# Editing a minibinder against a Nocardiopsis DNA polymerase III epsilon subunit-like protein

Our target is a DNA polymerase III epsilon subunit-like protein from an unclassified Nocardiopsis.

Target sequence: MHAPLCLDEPVVFVDAEFTTLDERYRRPWEIAVIRYADGRVTEHTWMIRDIDLTGAAPEALAVGGFGHRYLTAPGPGTEVVSEAEAALAVAELTQGARWVGVVPDADSSTVTAMLRRHGLTPGWHYQLIDAAIYAAGSLGMVPPPSSWQVSAKFGIPAEDRTLHHALEDARWARDLFFAALDHTGP

Starting binder: SHWDGFDEVKAQVDDPARRSIFQAVVGQVQDPAIWDSLDEQGGFDDLLERFLEILRDPSLDLIELVDALADALAEFGVEVPPRAVEIIKEQLSQ

Modelled complex:
């Protein structure tokens, strides 16, 4: 049985698709935020219409399906906005929140840089929560295995993610985090 | 705003891929002040008309479309970074 999420603070699950893995030039061309606050859940996803491609790595773009998702067939419900608009929305949604993700350092540092380019300051709690590490801890796994292996132990298949979508990856981090919270050890 | 004009052009194009590519190419213009400058010179509406002609040209494939849109911008004195054009075309070829 899963108890309702009872947190006094907002919780956000954030994932982005990047133009490159090189943090000097890395830009988020797709961003997703899932926000839990005041007993409510909202899901948000954006594509950035003015994303700086000059430092992009074609292989990094290919991981997220940039060619057909961004250039030819953006999904229904995805807002296409300027980076400035996305920065304002993300800053508001993450203000005062606990940030959860899988390897959240890459996403949080990329979002931090985006906010600062637009005169905004990150407002989320400084302690990032890695959902895979947290879940591994709930199972007593030392050292923690790969996020895929941890996910498999909870019956949450990761192999359906052959083409990374920001919202699907944010949902995966959420599912893994809640599984860990509800866990009744082996 | 000038994005209203781009949205009006986009609304007149039936092919979702052409609409997305148009948005992507125009989005690579890094200095928004260029649109104000072009508009003050009376060229902005002419550029929108040229975009529509290109976007409705059935003889252009998607790679040719990218080049045609970038060339139209250049004709009006608006540069899209060549590296960004290369990236877009490469991704469309995948």
């Amino acid at each position: 049985m899963h108890a309702p999420l009872c947190l006094d603070e907002p919780v956000v699950f954030v994932d982005a698709e990047f133009t490159t893995l090189d943090e000097r030039y890395r830009r988020p061309w797709e961003i997703a935020v899932i926000r839990y606050a005041d007993g409510r859940v909202t899901e948000h996803t954006w594509m950035i219409r003015d994303i700086d491609l000059t430092g992009a790595a074609p292989e990094a773009l290919a991981v997220g399906g940039f060619g057909h998702r961004y250039l030819t067939a953006p999904g229904p419900g995805t807002e296409v906005v300027s980076e400035a608009e996305a920065a304002l929305a993300v800053a508001e949604l993450t203000q005062g929140a606990r940030w959860v993700g899988v390897v959240p350092d890459a996403d949080s540092s990329t979002v931090t840089a985006m906010l600062r380019r637009h005169g905004l300051t990150p407002g989320w709690h400084y302690q990032l929560i890695d959902a895979a590490i947290y879940a591994a801890g709930s199972l007593g796994m030392v050292p923690p295995p790969s996020s895929w292996q941890v996910s498999a132990k909870f019956g949450i298949p990761a192999e359906d993610r052959t083409l990374h979508h920001a919202l699907e990856d944010a949902r995966w981090a959420r599912d893994l985090f809640f599984a860990a919270l509800d866990h009744t050890g082996p | 705003s000038h994005w209203d004009g781009f949205d009006e052009v986009k609304a007149q194009v039936d092919d979702p891929a052409r609409r997305s590519i148009f948005q992507a190419v125009v989005g690579q213009v890094q200095d928004p002040a260029i649109w104000d400058s072009l508009d003050e010179q009376g060229g902005f509406d002419d550029l929108l008309e040229r975009f529509l002609e290109i976007l409705r040209d059935p003889s252009l494939d998607l790679i040719e479309l990218v080049d045609a849109l970038a060339d139209a911008l250049a004709e009006f004195g608006v540069e899209v970074p060549p590296r960004a054009v290369e990236i877009i075309k490469e991704q469309l070829s995948q």

Every structure here, and every verdict on whether binding rises, falls or holds, is computed rather than measured.

## 1. A17T

The predicted binding call for A17T is a large loss. In the parent sequence, A17 sits in the binder's second helix, against the target's T72. With threonine there, the binder has no reliable modelled placement. Threonine is bulkier and less comfortable in a helix, and either could matter. We keep the parent sequence.

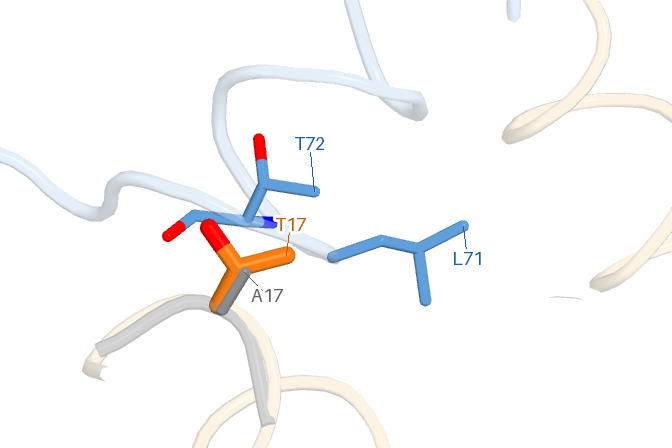
Binder edit A17T, overlaid on the parent's pose near target L71 and T72, with the old side chain gray, the new one orange and target residues blue. Only one of the repeated predictions is pictured each time, with dashes for its possible hydrogen bonds; only those that persist from model to model count as bonds in the text.

## 2. S20R

As for S20R, the binder is predicted to hold the target more tightly. Also in helix 2, the serine touches target L71 and T72. Arginine trades T72 for Y70 and P74, and hydrogen-bonds to the backbone of Y70. Binder Q23 and Q28 also gain hydrogen bonds, to target Y70 and the L53 backbone. The longer reach and added bonds plausibly outweigh a couple of lost contacts. This variant becomes the parent sequence.

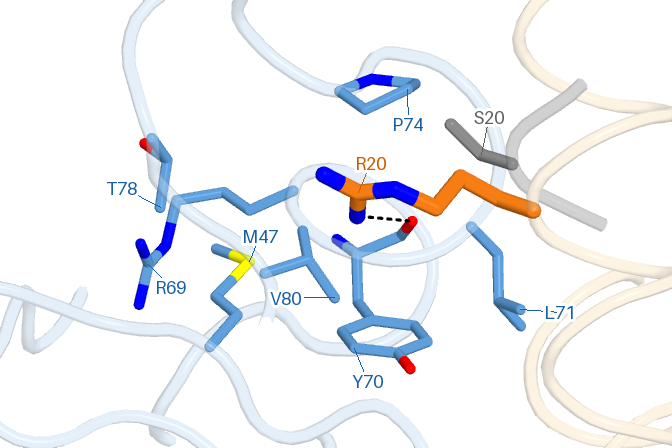
Binder edit S20R, with target residues including Y70, L71 and P74.

## 3. Q23M+R83N+E90F

Q23M+R83N+E90F is expected to lower affinity sharply. In the parent, Q23 touches target R49 and hydrogen-bonds to Y70, while R83 and E90, in helix 6, meet target T54 and P58. The variant finds no convincing docking position. Methionine cannot make glutamine's hydrogen bond, but with three edits we cannot assign the blame. The parent sequence stays.

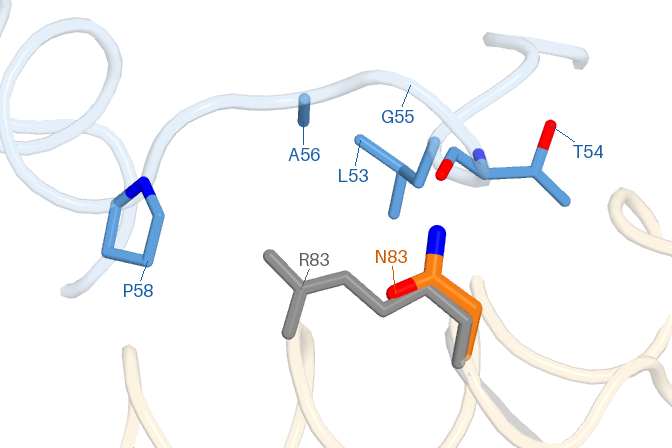
Binder edit R83N, overlaid on the parent's pose near target L53, T54 and P58.

## 4. I88F

I88F is predicted to leave the binder about as potent as the parent sequence. Isoleucine, in helix 6, touches only target L53, whereas the aromatic ring spans L53, F66 and L71, a natural hydrophobic match. But binder Q23 and Q28 lose their hydrogen bonds to target Y70 and L53, so the effects may cancel. We don't carry this variant forward.

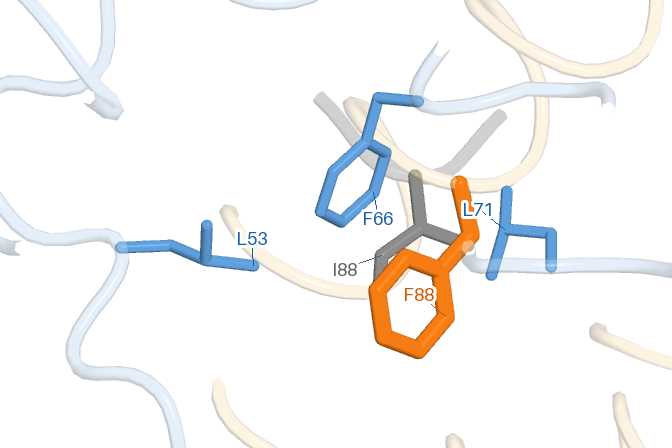
Binder edit I88F, with target L53, F66 and L71.

## 5. R20S+Q30K

Next we evaluate R20S+Q30K, which binds more weakly than the parent sequence in the prediction. Serine gives up the target's Y70 and P74 and hydrogen-bonds to the T72 backbone instead. In a binder loop, Q30 rests against target D52; lysine bonds to the backbones of D50 and I51, without forming a salt bridge. The hydrogen bonds that binder Q23 and Q28 gained with R20 also vanish, and the new bonds apparently don't compensate. We keep the parent.

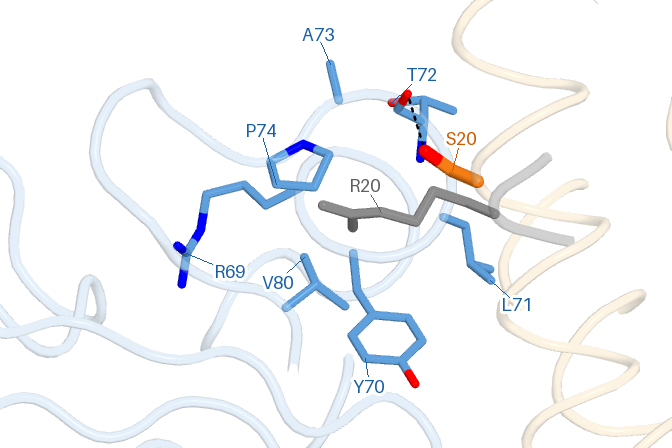
Binder edit R20S, with target residues including Y70, L71, T72 and P74.

## 6. A17T+R20S+P82E

For A17T+R20S+P82E, the computed call is a heavy loss. In the parent, A17 meets target T72, R20 bonds to the Y70 backbone, and P82, in helix 6, has no lasting target contact. The variant has no dependable bound arrangement. It repeats the T17 and S20 pairing of our first variant, which is suggestive, though P82E could also contribute. The parent sequence stands.

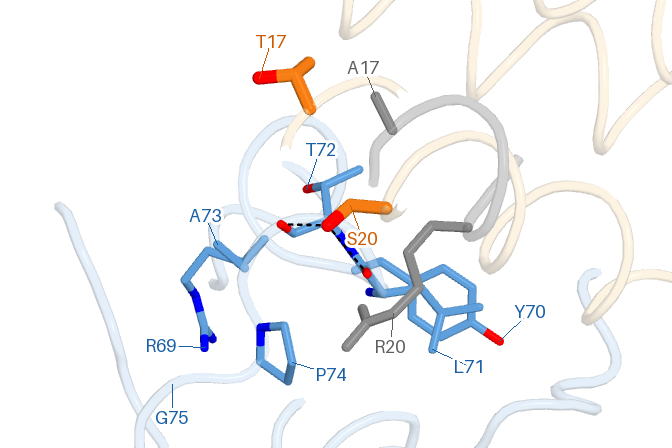
Binder edits R20S and A17T, beside the target stretch from R69 to G75.

## 7. A17T

Returning to A17T alone, now with R20 present, the binder is predicted to hold the target more loosely. This time it does dock. Threonine keeps alanine's contact with target T72 and adds a hydrogen bond to its backbone, while binder Q91 gains one to the backbone of target G67. These contacts don't explain the loss, so notice that extra hydrogen bonds guarantee nothing. We keep alanine.

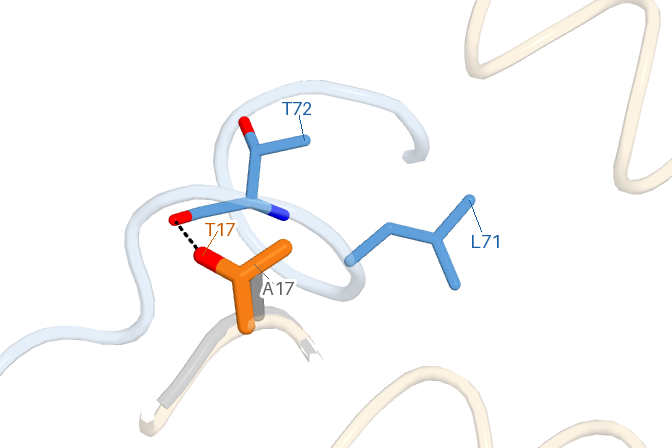
Binder edit A17T, with target L71 and T72.

## 8. Q30D+I87Y

Q30D+I87Y is expected to cut affinity severely. The parent's Q30 lies against target D52, and its I87, in helix 6, against A56. No trustworthy complex emerges for the variant. Aspartate could be repelled by the target's D50 and D52, and tyrosine could be too large for isoleucine's place, but we cannot separate the two. Neither edit is kept.

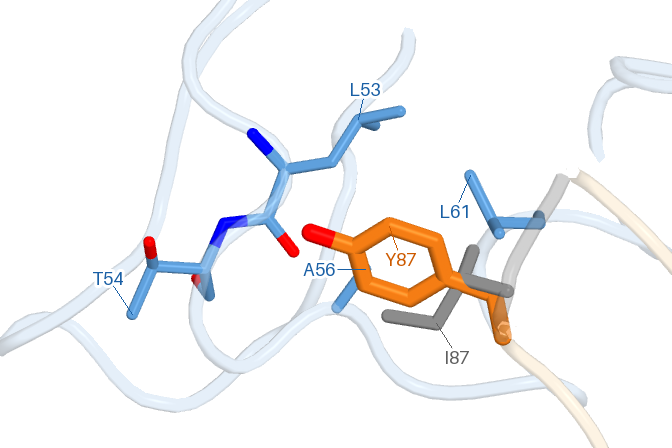
Binder edit I87Y, with target L53, T54, A56 and L61.

## 9. R20S+Q30K+I88F

R20S+Q30K+I88F may make the binder more potent than the parent sequence, by the prediction. S20 falls back to touching target T72. K30 now touches D50 and forms a salt bridge with D52, and F88 again covers L53, F66 and L71. Binder I21 also gains a backbone-to-backbone hydrogen bond with target L71.

Compare variant 5, which differs only in lacking I88F. The phenylalanine, neutral by itself, turns that predicted loss into a gain, perhaps by seating the binder so that the salt bridge and backbone bond can form. All three edits enter the parent sequence.

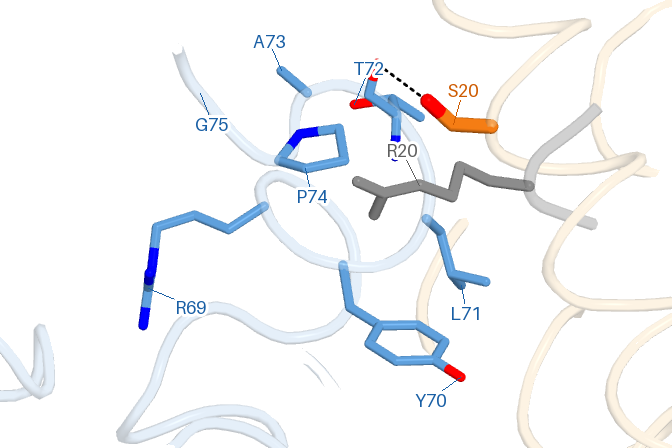
Binder edit R20S, beside target residues including Y70, L71 and T72.

## 10. I87K

When we evaluate I87K, the modelled binding is far weaker than the parent's. I87 now leans on target L53, and with lysine the binder has no credible position on the target. A charged group is probably a poor partner for that leucine. Isoleucine stays.

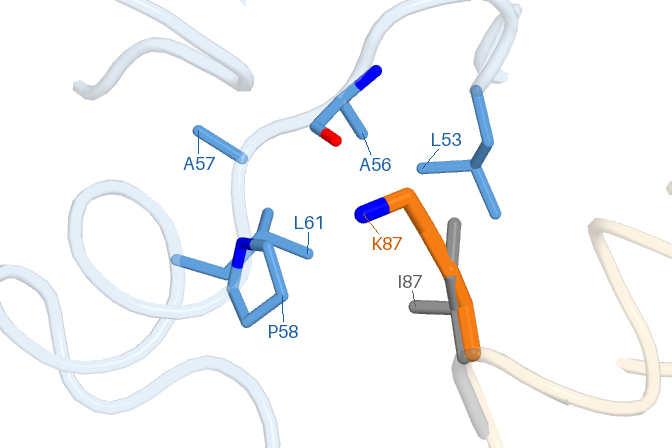
Binder edit I87K, overlaid on the parent's pose near target L53, A56 and L61.

## 11. A24P

The predicted call for A24P is a steep loss. A24 lies within helix 2, against target Y70, and the proline variant doesn't settle into a clear binding mode. Proline lacks the backbone NH that a helix needs, so it likely distorts a segment carrying several interface residues. The parent sequence remains.

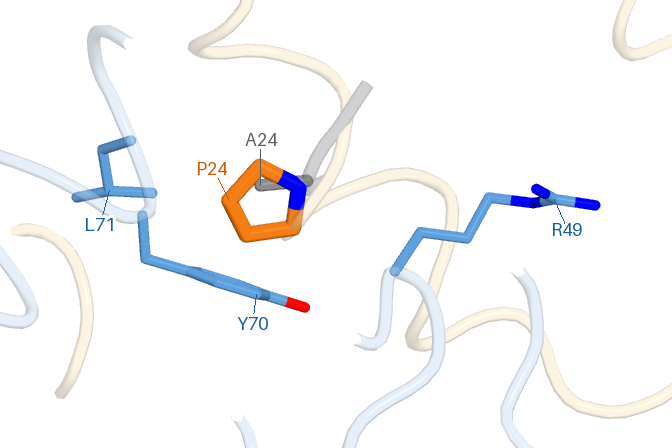
Binder edit A24P, with target R49, Y70 and L71.

## 12. S20Q

With S20Q, the binder is predicted to hold the target about as tightly as the parent sequence does. Serine touches just target T72; glutamine adds L71, P74 and a hydrogen bond to the Y70 backbone. Binder A24, however, loses its contact with Y70. This position seems to accept polar side chains of quite different lengths. We stay with serine.

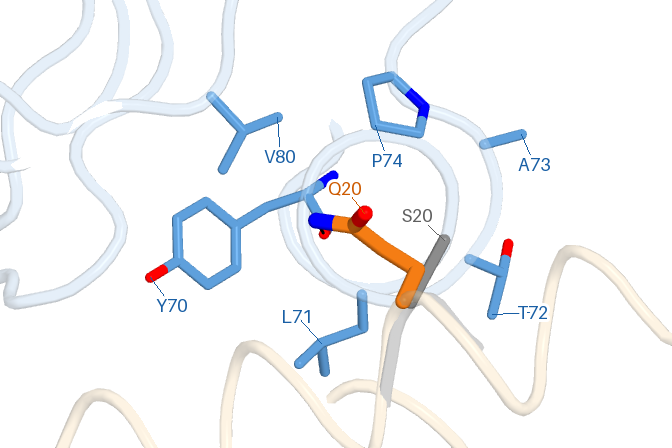
Binder edit S20Q, with target residues including Y70, L71, T72 and P74.

## 13. Q23R+K30R

Q23R+K30R is expected to raise affinity. Q23 touches only target V80; arginine keeps that, lies alongside R49 and hydrogen-bonds to the Y70 backbone. R30 preserves lysine's D50 contact and D52 salt bridge, and also presses against D52. Binder S20 now bonds to the backbones of target Y70 and L71. Arginine's length and multiple hydrogen-bond donors plausibly suit both sites, though neither edit earns the credit alone. This becomes the parent sequence.

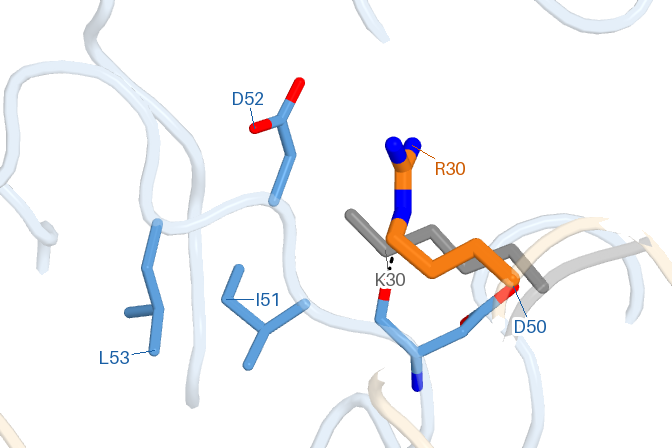
Binder edit K30R, with target D50, I51, D52 and L53.

## 14. A17I+R23V+E90I

A17I+R23V+E90I is predicted to make the binder much less potent than the parent sequence. I17 still meets target T72, and I90 still meets P58. V23 keeps R49 but loses V80 and the Y70 backbone bond, while binder I21 comes away from T72. Shortening residue 23 is one suspect, but all three new residues are beta-branched and could strain their helices. We keep the parent.

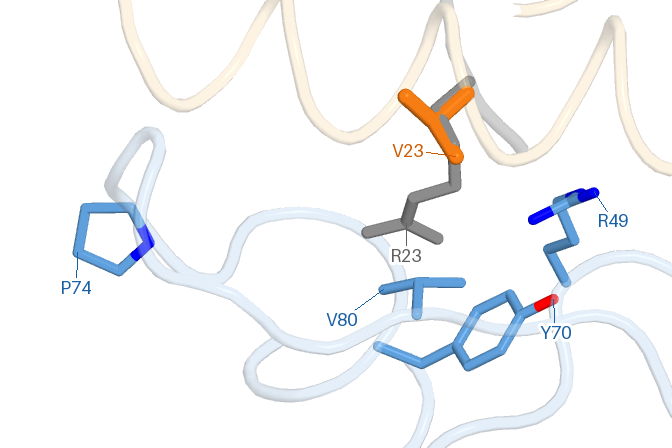
Binder edit R23V, with target R49, Y70, P74 and V80.

## 15. I87S

We evaluate I87S, and the computed binding is much weaker than the parent's. The parent's I87 contacts target L53; with serine, the binder's placement becomes uncertain. Since both a long charged residue and a small polar one fare badly here, the likely need is for isoleucine's hydrophobic bulk. The parent sequence is unchanged.

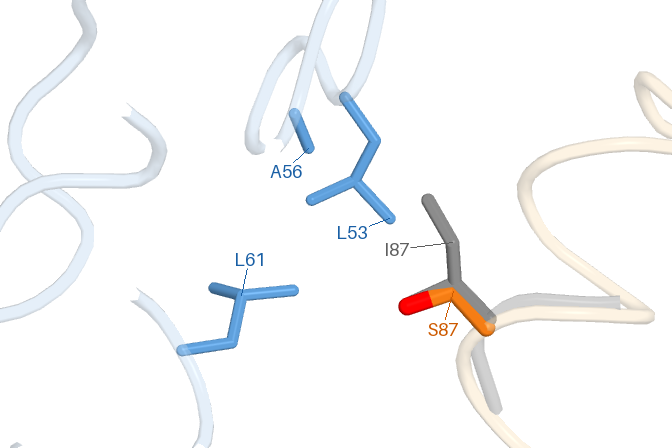
Binder edit I87S, overlaid on the parent's pose near target L53, A56 and L61.

## What this target wants

The best design overall is variant 13, which differs from the start by Q23R+Q30R+I88F. It is predicted to bind far better than the starting binder, with a confidently modelled interface.

Final binder: SHWDGFDEVKAQVDDPARRSIFRAVVGQVRDPAIWDSLDEQGGFDDLLERFLEILRDPSLDLIELVDALADALAEFGVEVPPRAVEIFKEQLSQ

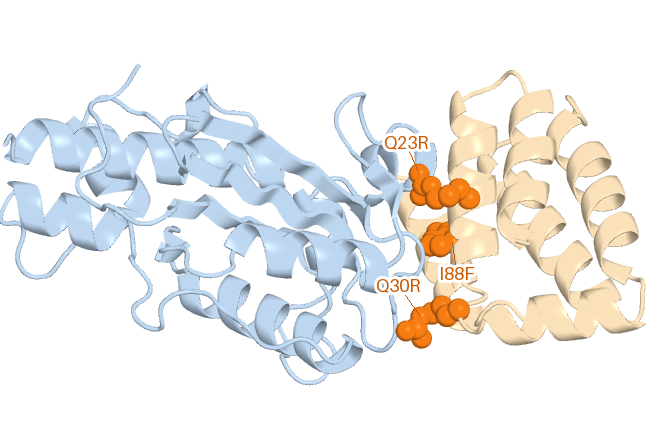
The final complex, with the target pale blue, the binder pale orange and side chains that differ from the start as orange spheres.

The predictions favor hydrophobic cover for the target's L53, F66 and L71, supplied by binder I87 and F88, with I21 and L92 also meeting L71. Around that core, they favor hydrogen bonds to the target's backbone: binder S20, I21 and R23 address Y70 and L71, Q28 addresses I51, and Q91 addresses P58. They also favor a positive residue at binder position 30, facing the target's D50 and D52.

Keep alanine at binder positions 17 and 24, and a polar residue at 20, where the preferred length seems to depend on the other edits. Avoid threonine at 17, proline at 24, and lysine or serine at 87. Be wary of aspartate at 30, tyrosine at 87 and nonpolar residues at 23 or 90, though these appear only in combinations. And judge edits in context, because F88 brings a predicted gain only alongside S20 and K30.